The target is the ribosomal processing cysteine protease Prp from Agathobacter: MITVTIYQRCNNQHKEIIGYEMKGHAGYAESGFDIYCSAVSVLAITTANSLEQIAHVSIKEKESDGYLKIQITDEPNEASQILLQSMILGLKGILNDNGKKFLKVNFEEV

The starting binder is an antibody Fv: VH: QVKLVQSGAEVKKPGASVKVSCKASGYDIETYIIAWVRQAPGQGLEWIGEILPELDSLNYAQKFQGRATMTADTSTSTVYMELSSLRSEDTAVYYCARPVYSPGGSYVWGQGTTVTVSS VL: DIQMTQSPSSLSASVGDRVTITCQASQDIGDDLNWYQQKPGKAPKLLIYYATNLQSGVPSRFSGSGSGTDYTFTISSLQPEDIATYYCQQTYGPELTFGGGTKVEIK

Co-folded model of the target and the binder:
């Protein structure tokens, strides 16, 4: 099971996304897992790069085998929220394309 | 803090449907996973399914696939679970809950809704 | 789906006794396991999450251990208020299955 956790907060009555974490279980060997793992990984990595290079927000990144955690360290801007919502839309697409067996998405208040 | 308040007890005949509501207070339900669990008299807990409204994500236990339907009304912060083609073995207390998936996550259960199926 | 085999189905012990309950998963669940306490007529109460983490406000006599497929719940010194049925639940798979429960009674 690949788990994506979206970190959100309420700031002056606005909900905003301030980070995310992706982790997969390295020993999970069910048929089709590697395709969904690759799809989720591309979404997560592309979003991290886009936050930095397109939205120009500062991020803290922790990465290891089967793991990625991204935290926005300065004030999120409109571009960062669009990019994060685009990643969430992609995750929704994966879930609706028979991905529910391999992907779980969760939201946490921070 | 999320508080989950469920609709009142229901008495139904075999073959009917029941729709149980679960209202979250103090927060929007859009990004909350809400699960449904039931417990027949003198028996253990049985997971029915879960809904995450933000992603239109629905997961049902195979036993309930085709009979259970979960929906959300985000304008009223309410999740619904409808069970069709009721049988006597569907007599149970039905709970909604916010399950814990990560350290430090929110945790809460509704008070339960008794559904009695009898002829 | 992932089956959870919980043992024993019931037990009877004296106040102050150490109580041990086990759950065995049909596959490795990566510590994605919760323990619940349920008293008659009430909703279940979370005691332990992620196999070993004590939920806030839960007494320290409750603990969880184990990994992989084998998990253990322990009450170090049974108290009268601990009369309840206890359930494990795995949260690893898409279907969040429960163990069959363990009814704990005082002698």
């Amino acid at each position: 099971m690949i788990t994506v956790t979206i970190y959100q907060r309420c700031n002056n009555q606005h909900k905003e996304i301030i980070g995310y974490e992706m982790k997969g279980h390295a020993g999970y060997a069910e048929s089709g897992f590697d395709i969904y793992c690759s799809a989720v990984s591309v979404l997560a990595i592309t979003t991290a790069n886009s936050l930095e290079q397109i939205a120009h927000v500062s991020i803290k990144e922790k990465e290891s085998d089967g793991y990625l955690k991204i935290q926005i360290t300065d004030e999120p801007n409109e571009a960062s929220q669009i990019l994060l919502q685009s990643m969430i839309l992609g995750l929704k697409g994966i879930l609706n394309d028979n991905g529910k067996k391999f992907l779980k998405v969760n939201f946490e208040e921070v | 803090q999320v508080k989950l308040v469920q609709s009142g007890a229901e008495v139904k005949k075999p073959g009917a449907s029941v729709k149980v509501s679960c209202k979250a207070s103090g927060y929007d339900i859009e990004t909350y996973i809400i699960a449904w669990v039931r417990q027949a008299p003198g028996q253990g807990l049985e997971w029915i399914g879960e809904i995450l409204p933000e992603l239109d994500s629905l997961n049902y236990a195979q036993k309930f696939q085709g009979r259970a339907t979960m929906t959300a009304d985000t304008s009223t912060s309410t999740v619904y679970m409808e069970l069709s083609s009721l049988r006597s073995e569907d007599t149970a207390v039905y709970y909604c809950a916010r399950p814990v998936y990560s350290p430090g996550g929110s945790y809460v259960w509704g008070q339960g809704t008794t559904v009695t199926v009898s002829s | 789906d992932i089956q959870m085999t919980q043992s024993p189905s019931s037990l009877s012990a004296s106040v102050g006794d150490r109580v041990t309950i086990t759950c065995q998963a049909s596959q490795d669940i990566g510590d994605d396991l919760n323990w619940y306490q349920q008293k008659p007529g009430k909703a279940p109460k979370l005691l332990i999450y992620y196999a070993t983490n004590l939920q806030s406000g839960v007494p320290s006599r409750f603990s969880g251990s184990g990994s992989g497929t084998d998990y253990t719940f322990t009450i170090s010194s049974l108290q009268p208020e601990d009369i309840a049925t206890y359930y494990c639940q795995q949260t690893y798979g898409p279907e969040l299955t429960f163990g069959g429960g363990t009814k704990v009674e005082i002698k």

The site centres on the target strand running from Lys104 to Glu109, with Gln8 on another strand, Lys92 and Leu95 on a helix, and Met1 and His25 in loops. Binder residues are marked VH or VL, and unmarked residues belong to the target. Numbering is sequential along each chain and follows no antibody scheme. All structures and outcomes here are computed, and none has been measured.

At the start, VH Thr31, Leu52, Glu54 and Leu55 gather around Phe107. VH Asp56 forms a salt bridge with Lys92, VH Arg98 hydrogen-bonds to the Phe107 backbone, and VH Tyr101 lies against Lys104 and Asn106. CDR-L3 reaches Met1, His25 and Lys104. Each variant is built on the running best and compared with it.

The first variant, VH Ser57→Asn / VL Tyr50→Phe, is a better predicted binder. In CDR-H2, the serine only grazes Lys100, whereas the longer asparagine rests against Leu95. In CDR-L2, the phenylalanine gives up the tyrosine's faint contact with Lys23. Elsewhere, VH Arg98 gains a hydrogen bond to Asn106 and VL Gly93 loses one to Lys104. The added packing may help, but the credit cannot be divided. Both changes are carried forward.

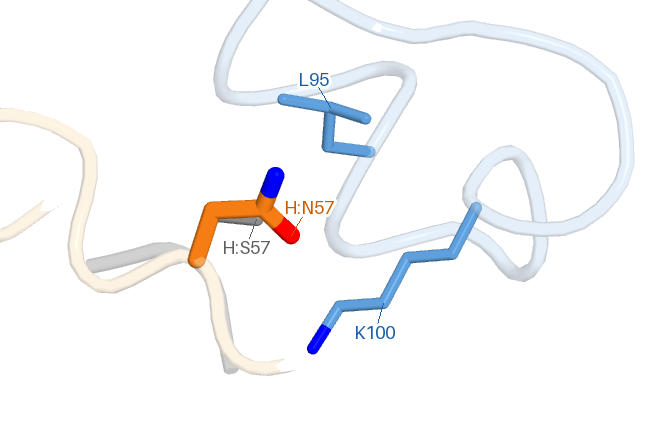
VH Ser57→Asn near Leu95 and Lys100, with the old side chain gray, the new one orange and target residues blue. Each close-up shows one of several predicted models, with close polar atoms joined by dashes; the text goes by what most predictions agree on, which may be fewer bonds.

VH Thr31→Asp is predicted to be strongly deleterious, leaving no reliable docked arrangement. This CDR-H1 threonine hydrogen-bonds to Gln8 and packs against both Gln8 and Phe107. Aspartate lacks the methyl group and brings a charge next to an aromatic ring, which probably suits this partly nonpolar spot badly.

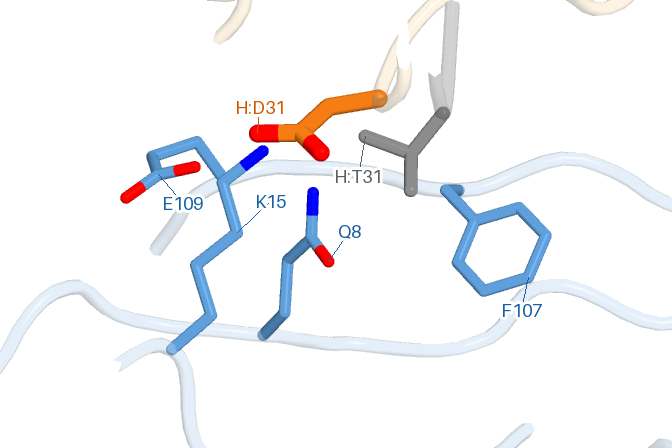
VH Thr31→Asp, laid onto the earlier pose, with Gln8, Lys15, Phe107 and Glu109.

With VH Ile33→Tyr, also in CDR-H1, the design is predicted to bind worse. Isoleucine sits against Asn106, but tyrosine only brushes Lys104, Val105 and Asn106. Although VH Leu55 gains contact with Leu95, VH Thr31 loses Gln8 and VH Leu52 loses Phe107. The ring seems to fit poorly and unsettle its neighbours.

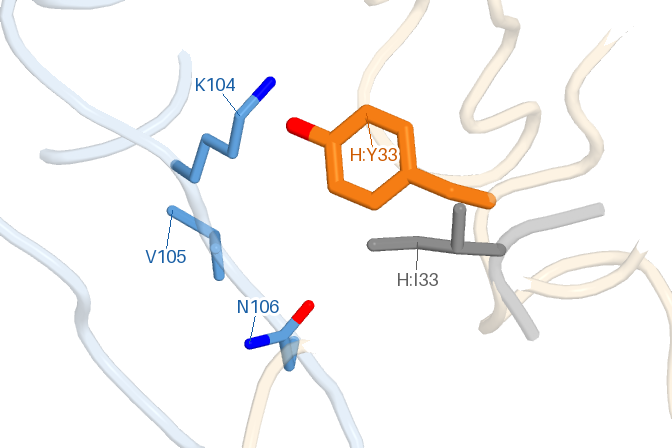
VH Ile33→Tyr beside Lys104, Val105 and Asn106.

VH Tyr101→Phe / VL Tyr92→Ser gives a poorer predicted binder. In CDR-H3, phenylalanine preserves the packing on Lys104 and Asn106. In CDR-L3, the tyrosine of the running best hydrogen-bonds to the Met1 backbone and packs against Met1 and Tyr28, while serine scarcely reaches Met1 and His25. The bond from VH Arg98 to Asn106 also goes. The short serine is the likelier cause, though the pair does not establish that.

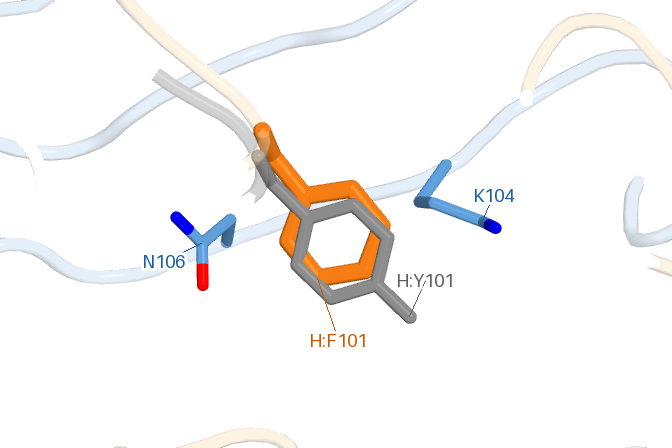
VH Tyr101→Phe with Lys104 and Asn106.

VH Tyr101→Met is predicted to bind far worse, and the complex can no longer be modelled with confidence. Since tyrosine and phenylalanine both lie against Lys104 and Asn106, a flat, rigid ring appears to offer something that a flexible hydrophobic chain does not.

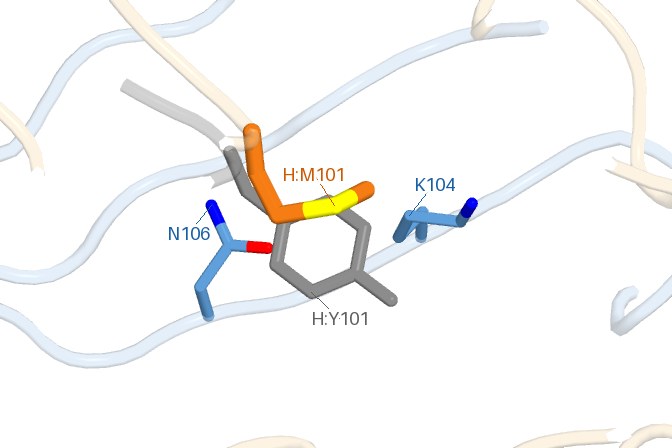
VH Tyr101→Met with Lys104 and Asn106.

The CDR-H2 change VH Leu58→Ile is predicted to be neutral. Both residues hydrogen-bond to Lys100 through their backbone, so the shape of the side chain plausibly matters little. A hydrogen bond appears between VL Asp32 and His25 without shifting the outcome, and leucine stays.

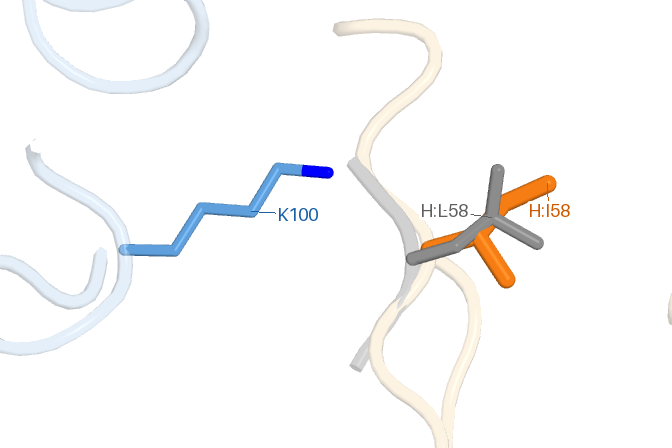
VH Leu58→Ile next to Lys100.

VH Tyr32→Phe leaves predicted binding about the same. The CDR-H1 tyrosine makes only a glancing contact with Glu109, and phenylalanine makes no lasting one. The hydroxyl seems to contribute little, and the change is not kept.

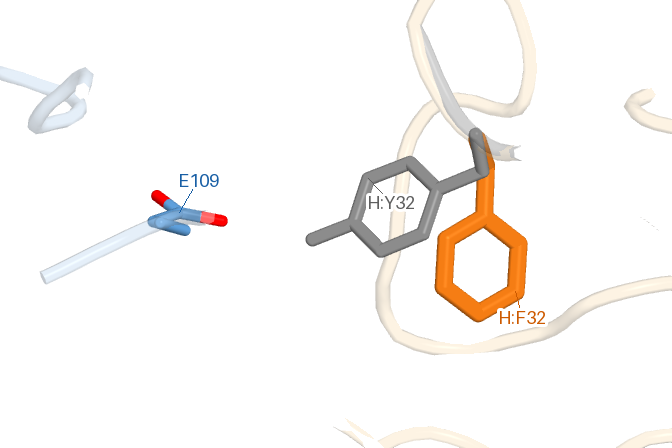
VH Tyr32→Phe near Glu109.

VL Gly93→Asp, in CDR-L3, is predicted to bind about as well as the running best. Glycine skims Met1 and Lys104, while aspartate skims only Met1 and forms no salt bridge with the lysine. VH Tyr32 picks up a hydrogen bond to Glu109, to no evident benefit. Glycine remains.

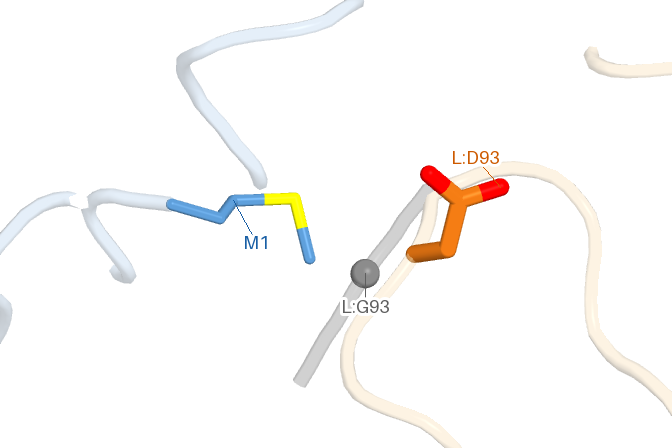
VL Gly93→Asp near Met1.

VL Leu96→Gly is predicted to be deleterious. The leucine has just a light contact with Lys104, which glycine loses. VL Pro94 also comes away from Met1, while VL Tyr92 gains packing on His25. Leucine may therefore matter mostly as a support for CDR-L3, which glycine would leave more flexible.

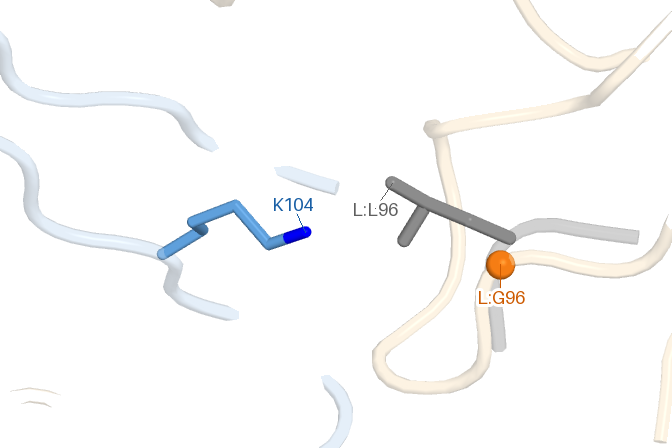
VL Leu96→Gly near Lys104.

VH Ser102→Arg makes a far poorer predicted binder, with no dependable placement on the target. The CDR-H3 serine sits lightly against Thr5, Asn106 and Glu108. Arginine could in principle pair with the glutamate, but there is probably too little room for it so close to the strands.

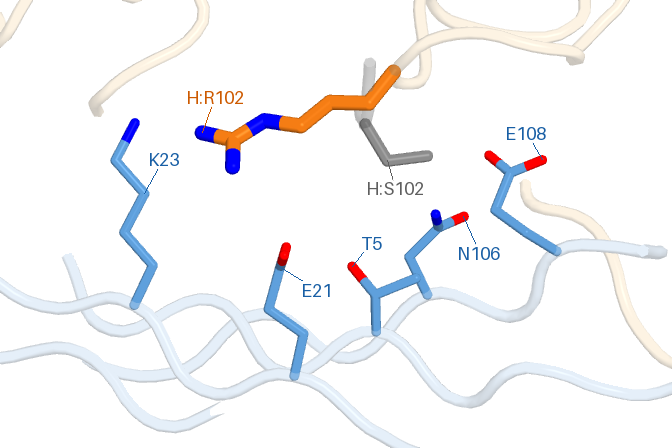
VH Ser102→Arg, laid onto the earlier pose, with Thr5, Glu21, Lys23, Asn106 and Glu108.

For VH Gly105→Val, the prediction is strongly deleterious, and the docking becomes uncertain. This CDR-H3 glycine hardly meets Glu108, so lost contact explains little. Valine branches close to the backbone and may restrict the shape the loop needs.

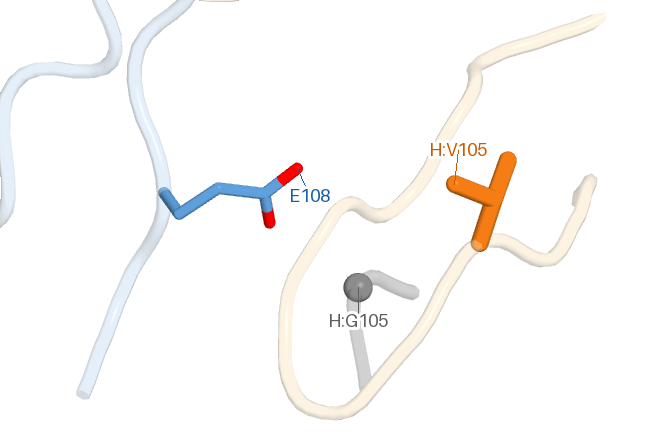
VH Gly105→Val, laid onto the earlier pose, near Glu108.

VH Asn57→Tyr / VH Gly105→Arg is predicted to bind worse. Tyrosine keeps the packing on Leu95 and adds Lys100, and arginine lies against Glu108 and forms a salt bridge with it. VH Asp56 and VL Tyr92 also gain packing, while VH Arg98 loses its bond to Asn106. These mostly richer contacts do not explain the result, and neither change can be blamed alone. Unlike valine, arginine at least allows a docked complex, perhaps because it is unbranched near the backbone.

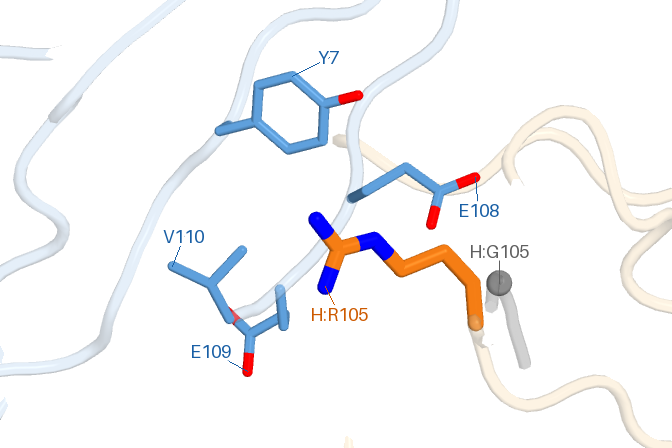
VH Gly105→Arg with Tyr7, Glu108, Glu109 and Val110.

VL Tyr92→Glu is predicted to be beneficial. Glutamate keeps the hydrogen bond to the Met1 backbone and the packing on Tyr28, and exchanges packing on Met1 for packing and a hydrogen bond with His25. VL Asp28 in CDR-L1 now engages His25 in both ways too. Glutamate seems to combine the reach that serine lacks with a carboxylate well suited to histidine. This variant becomes the running best.

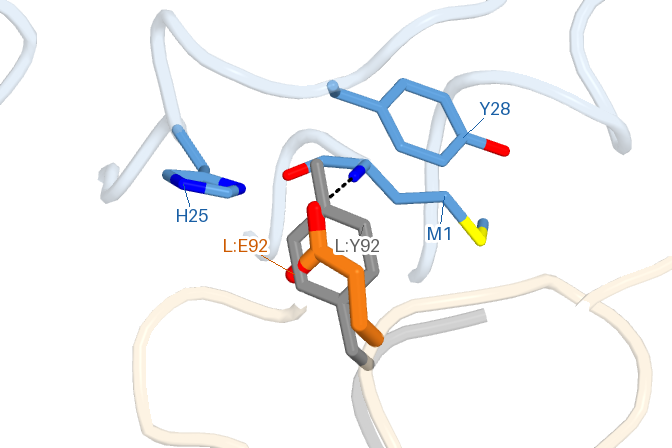
VL Tyr92→Glu with Met1, His25 and Tyr28.

With VH Val100→Asn, the design is a much poorer predicted binder. Neither residue makes lasting contact with the target from this CDR-H3 position. Yet VH Ile33 leaves Asn106, VH Glu50 loses a salt bridge with Lys104, and VH Arg98 loses its bond to the Phe107 backbone, while VL Thr91 gains a backbone bond to Lys104. The valine probably helps hold the binding loops in place from within.

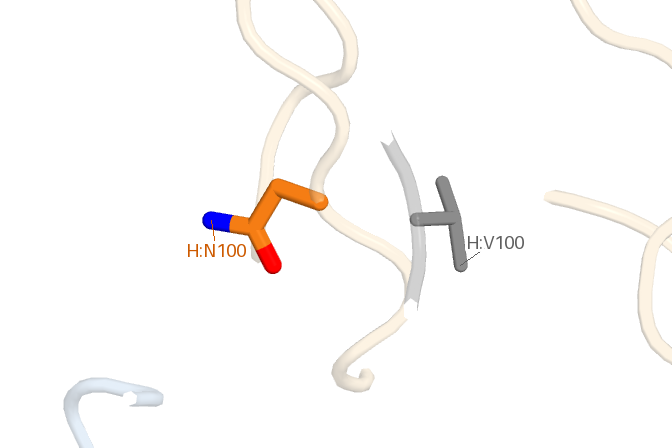
VH Val100→Asn, with the old binder laid onto the new pose and no target residue close enough to draw.

VH Thr31→Asp, now made on the design carrying VL Glu92, is again predicted to bind far worse. Threonine still bonds to Gln8 and touches Phe107, and aspartate again yields no trustworthy complex. The mismatch appears to persist despite the altered CDR-L3.

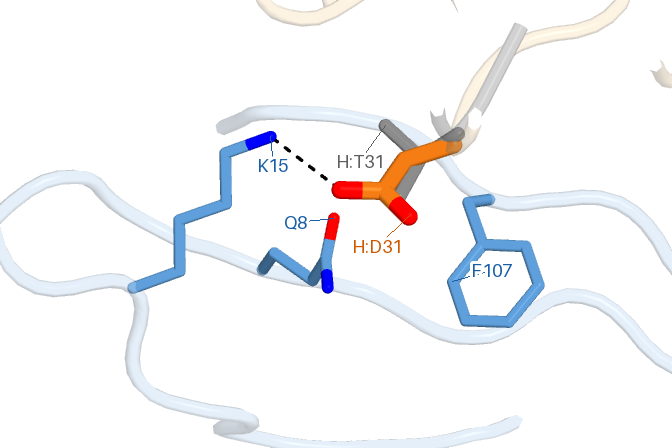
VH Thr31→Asp with Gln8, Lys15 and Phe107.

The pair VH Ile33→Leu / VH Leu55→Ile is predicted to be strongly deleterious. VH Leu33 only brushes Val105 and Asn106, where isoleucine packs against Asn106. VH Ile55 keeps Lys92 and Val105 but loses Phe107, and VH Asn57 slips off Leu95. Both changes merely move a branch point, which suggests that shape matters here beyond hydrophobicity, though their effects cannot be separated.

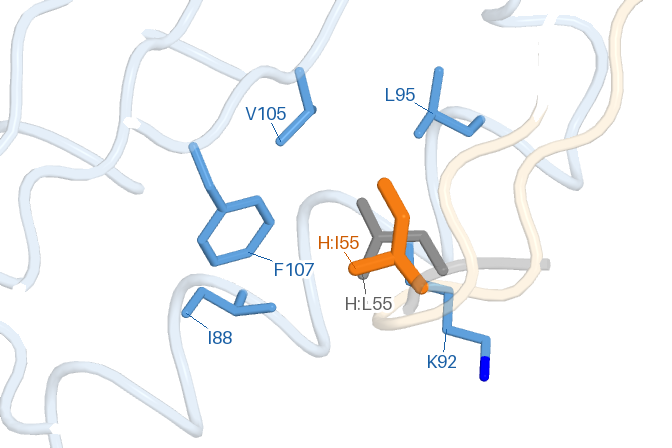
VH Leu55→Ile with Ile88, Lys92, Leu95, Val105 and Phe107.

VH Gly104→Pro gives a far poorer predicted binder that finds no convincing position on the target. The glycine has no persistent target contact to lose. Proline restricts the backbone and removes its amide hydrogen, so it probably distorts CDR-H3.

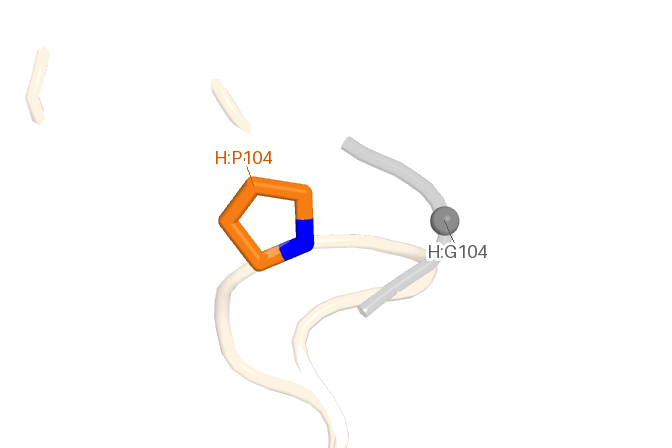
VH Gly104→Pro, laid onto the earlier pose, with no target residue close enough to draw.

VH Asp28→Trp is predicted to bind better. The CDR-H1 aspartate has no regular partner on the target, whereas tryptophan packs against His14 and Lys15. VH Ser102 also settles against Thr5. The broad indole ring seems to extend the interface by covering the histidine and the nonpolar stem of the lysine. The change is kept.

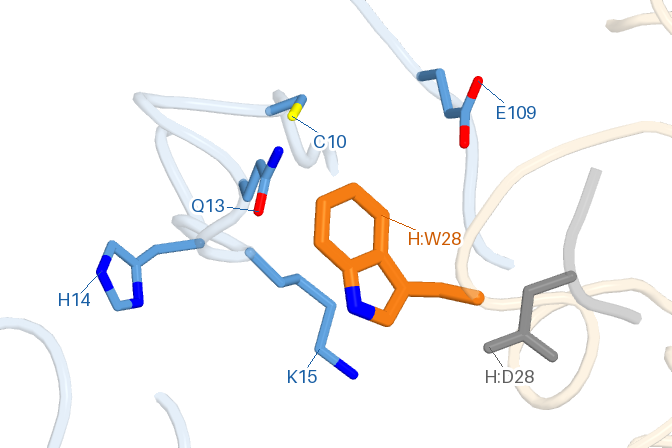
VH Asp28→Trp with Cys10, Gln13, His14, Lys15 and Glu109.

The best design overall carries VH Asp28→Trp / VH Ser57→Asn / VL Tyr50→Phe / VL Tyr92→Glu. It is predicted to bind far better than the start, with a confidently modelled interface.

Its sequence is: VH: QVKLVQSGAEVKKPGASVKVSCKASGYWIETYIIAWVRQAPGQGLEWIGEILPELDNLNYAQKFQGRATMTADTSTSTVYMELSSLRSEDTAVYYCARPVYSPGGSYVWGQGTTVTVSS VL: DIQMTQSPSSLSASVGDRVTITCQASQDIGDDLNWYQQKPGKAPKLLIYFATNLQSGVPSRFSGSGSGTDYTFTISSLQPEDIATYYCQQTEGPELTFGGGTKVEIK

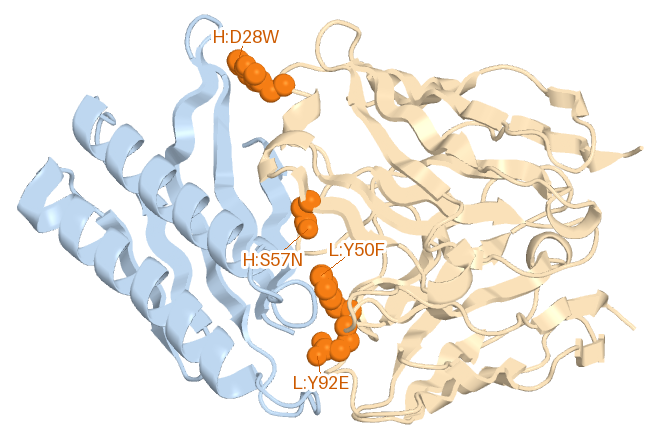
The final complex, with the target pale blue, the binder pale orange and side chains that differ from the start as orange spheres.

For this target, the predictions favor a close fit along the strand from Lys104 to Glu108. Phe107 is best surrounded by a small, uncharged hydrogen-bonding residue at VH 31 and the leucines at VH 52 and 55. Lys104 and Asn106 suit an aromatic ring at VH 101 and isoleucine at VH 33, with VH Glu50 and VH Arg98 supplying salt bridges to Lys104 and Glu108. At the edges, the predictions favor a large aromatic at VH 28 against His14 and Lys15, and a long acidic side chain at VL 92 toward His25. VH Asn57 on Leu95 also belongs to the favored design, though it was never tested alone.

The predictions argue against aspartate at VH 31, bulk at VH 33 or 102, and assuming that leucine and isoleucine are interchangeable in the central patch. They also favor keeping VH Val100, VH Gly104, VH Gly105 and VL Leu96, which have little or no contact with the target but probably shape the loops that meet it.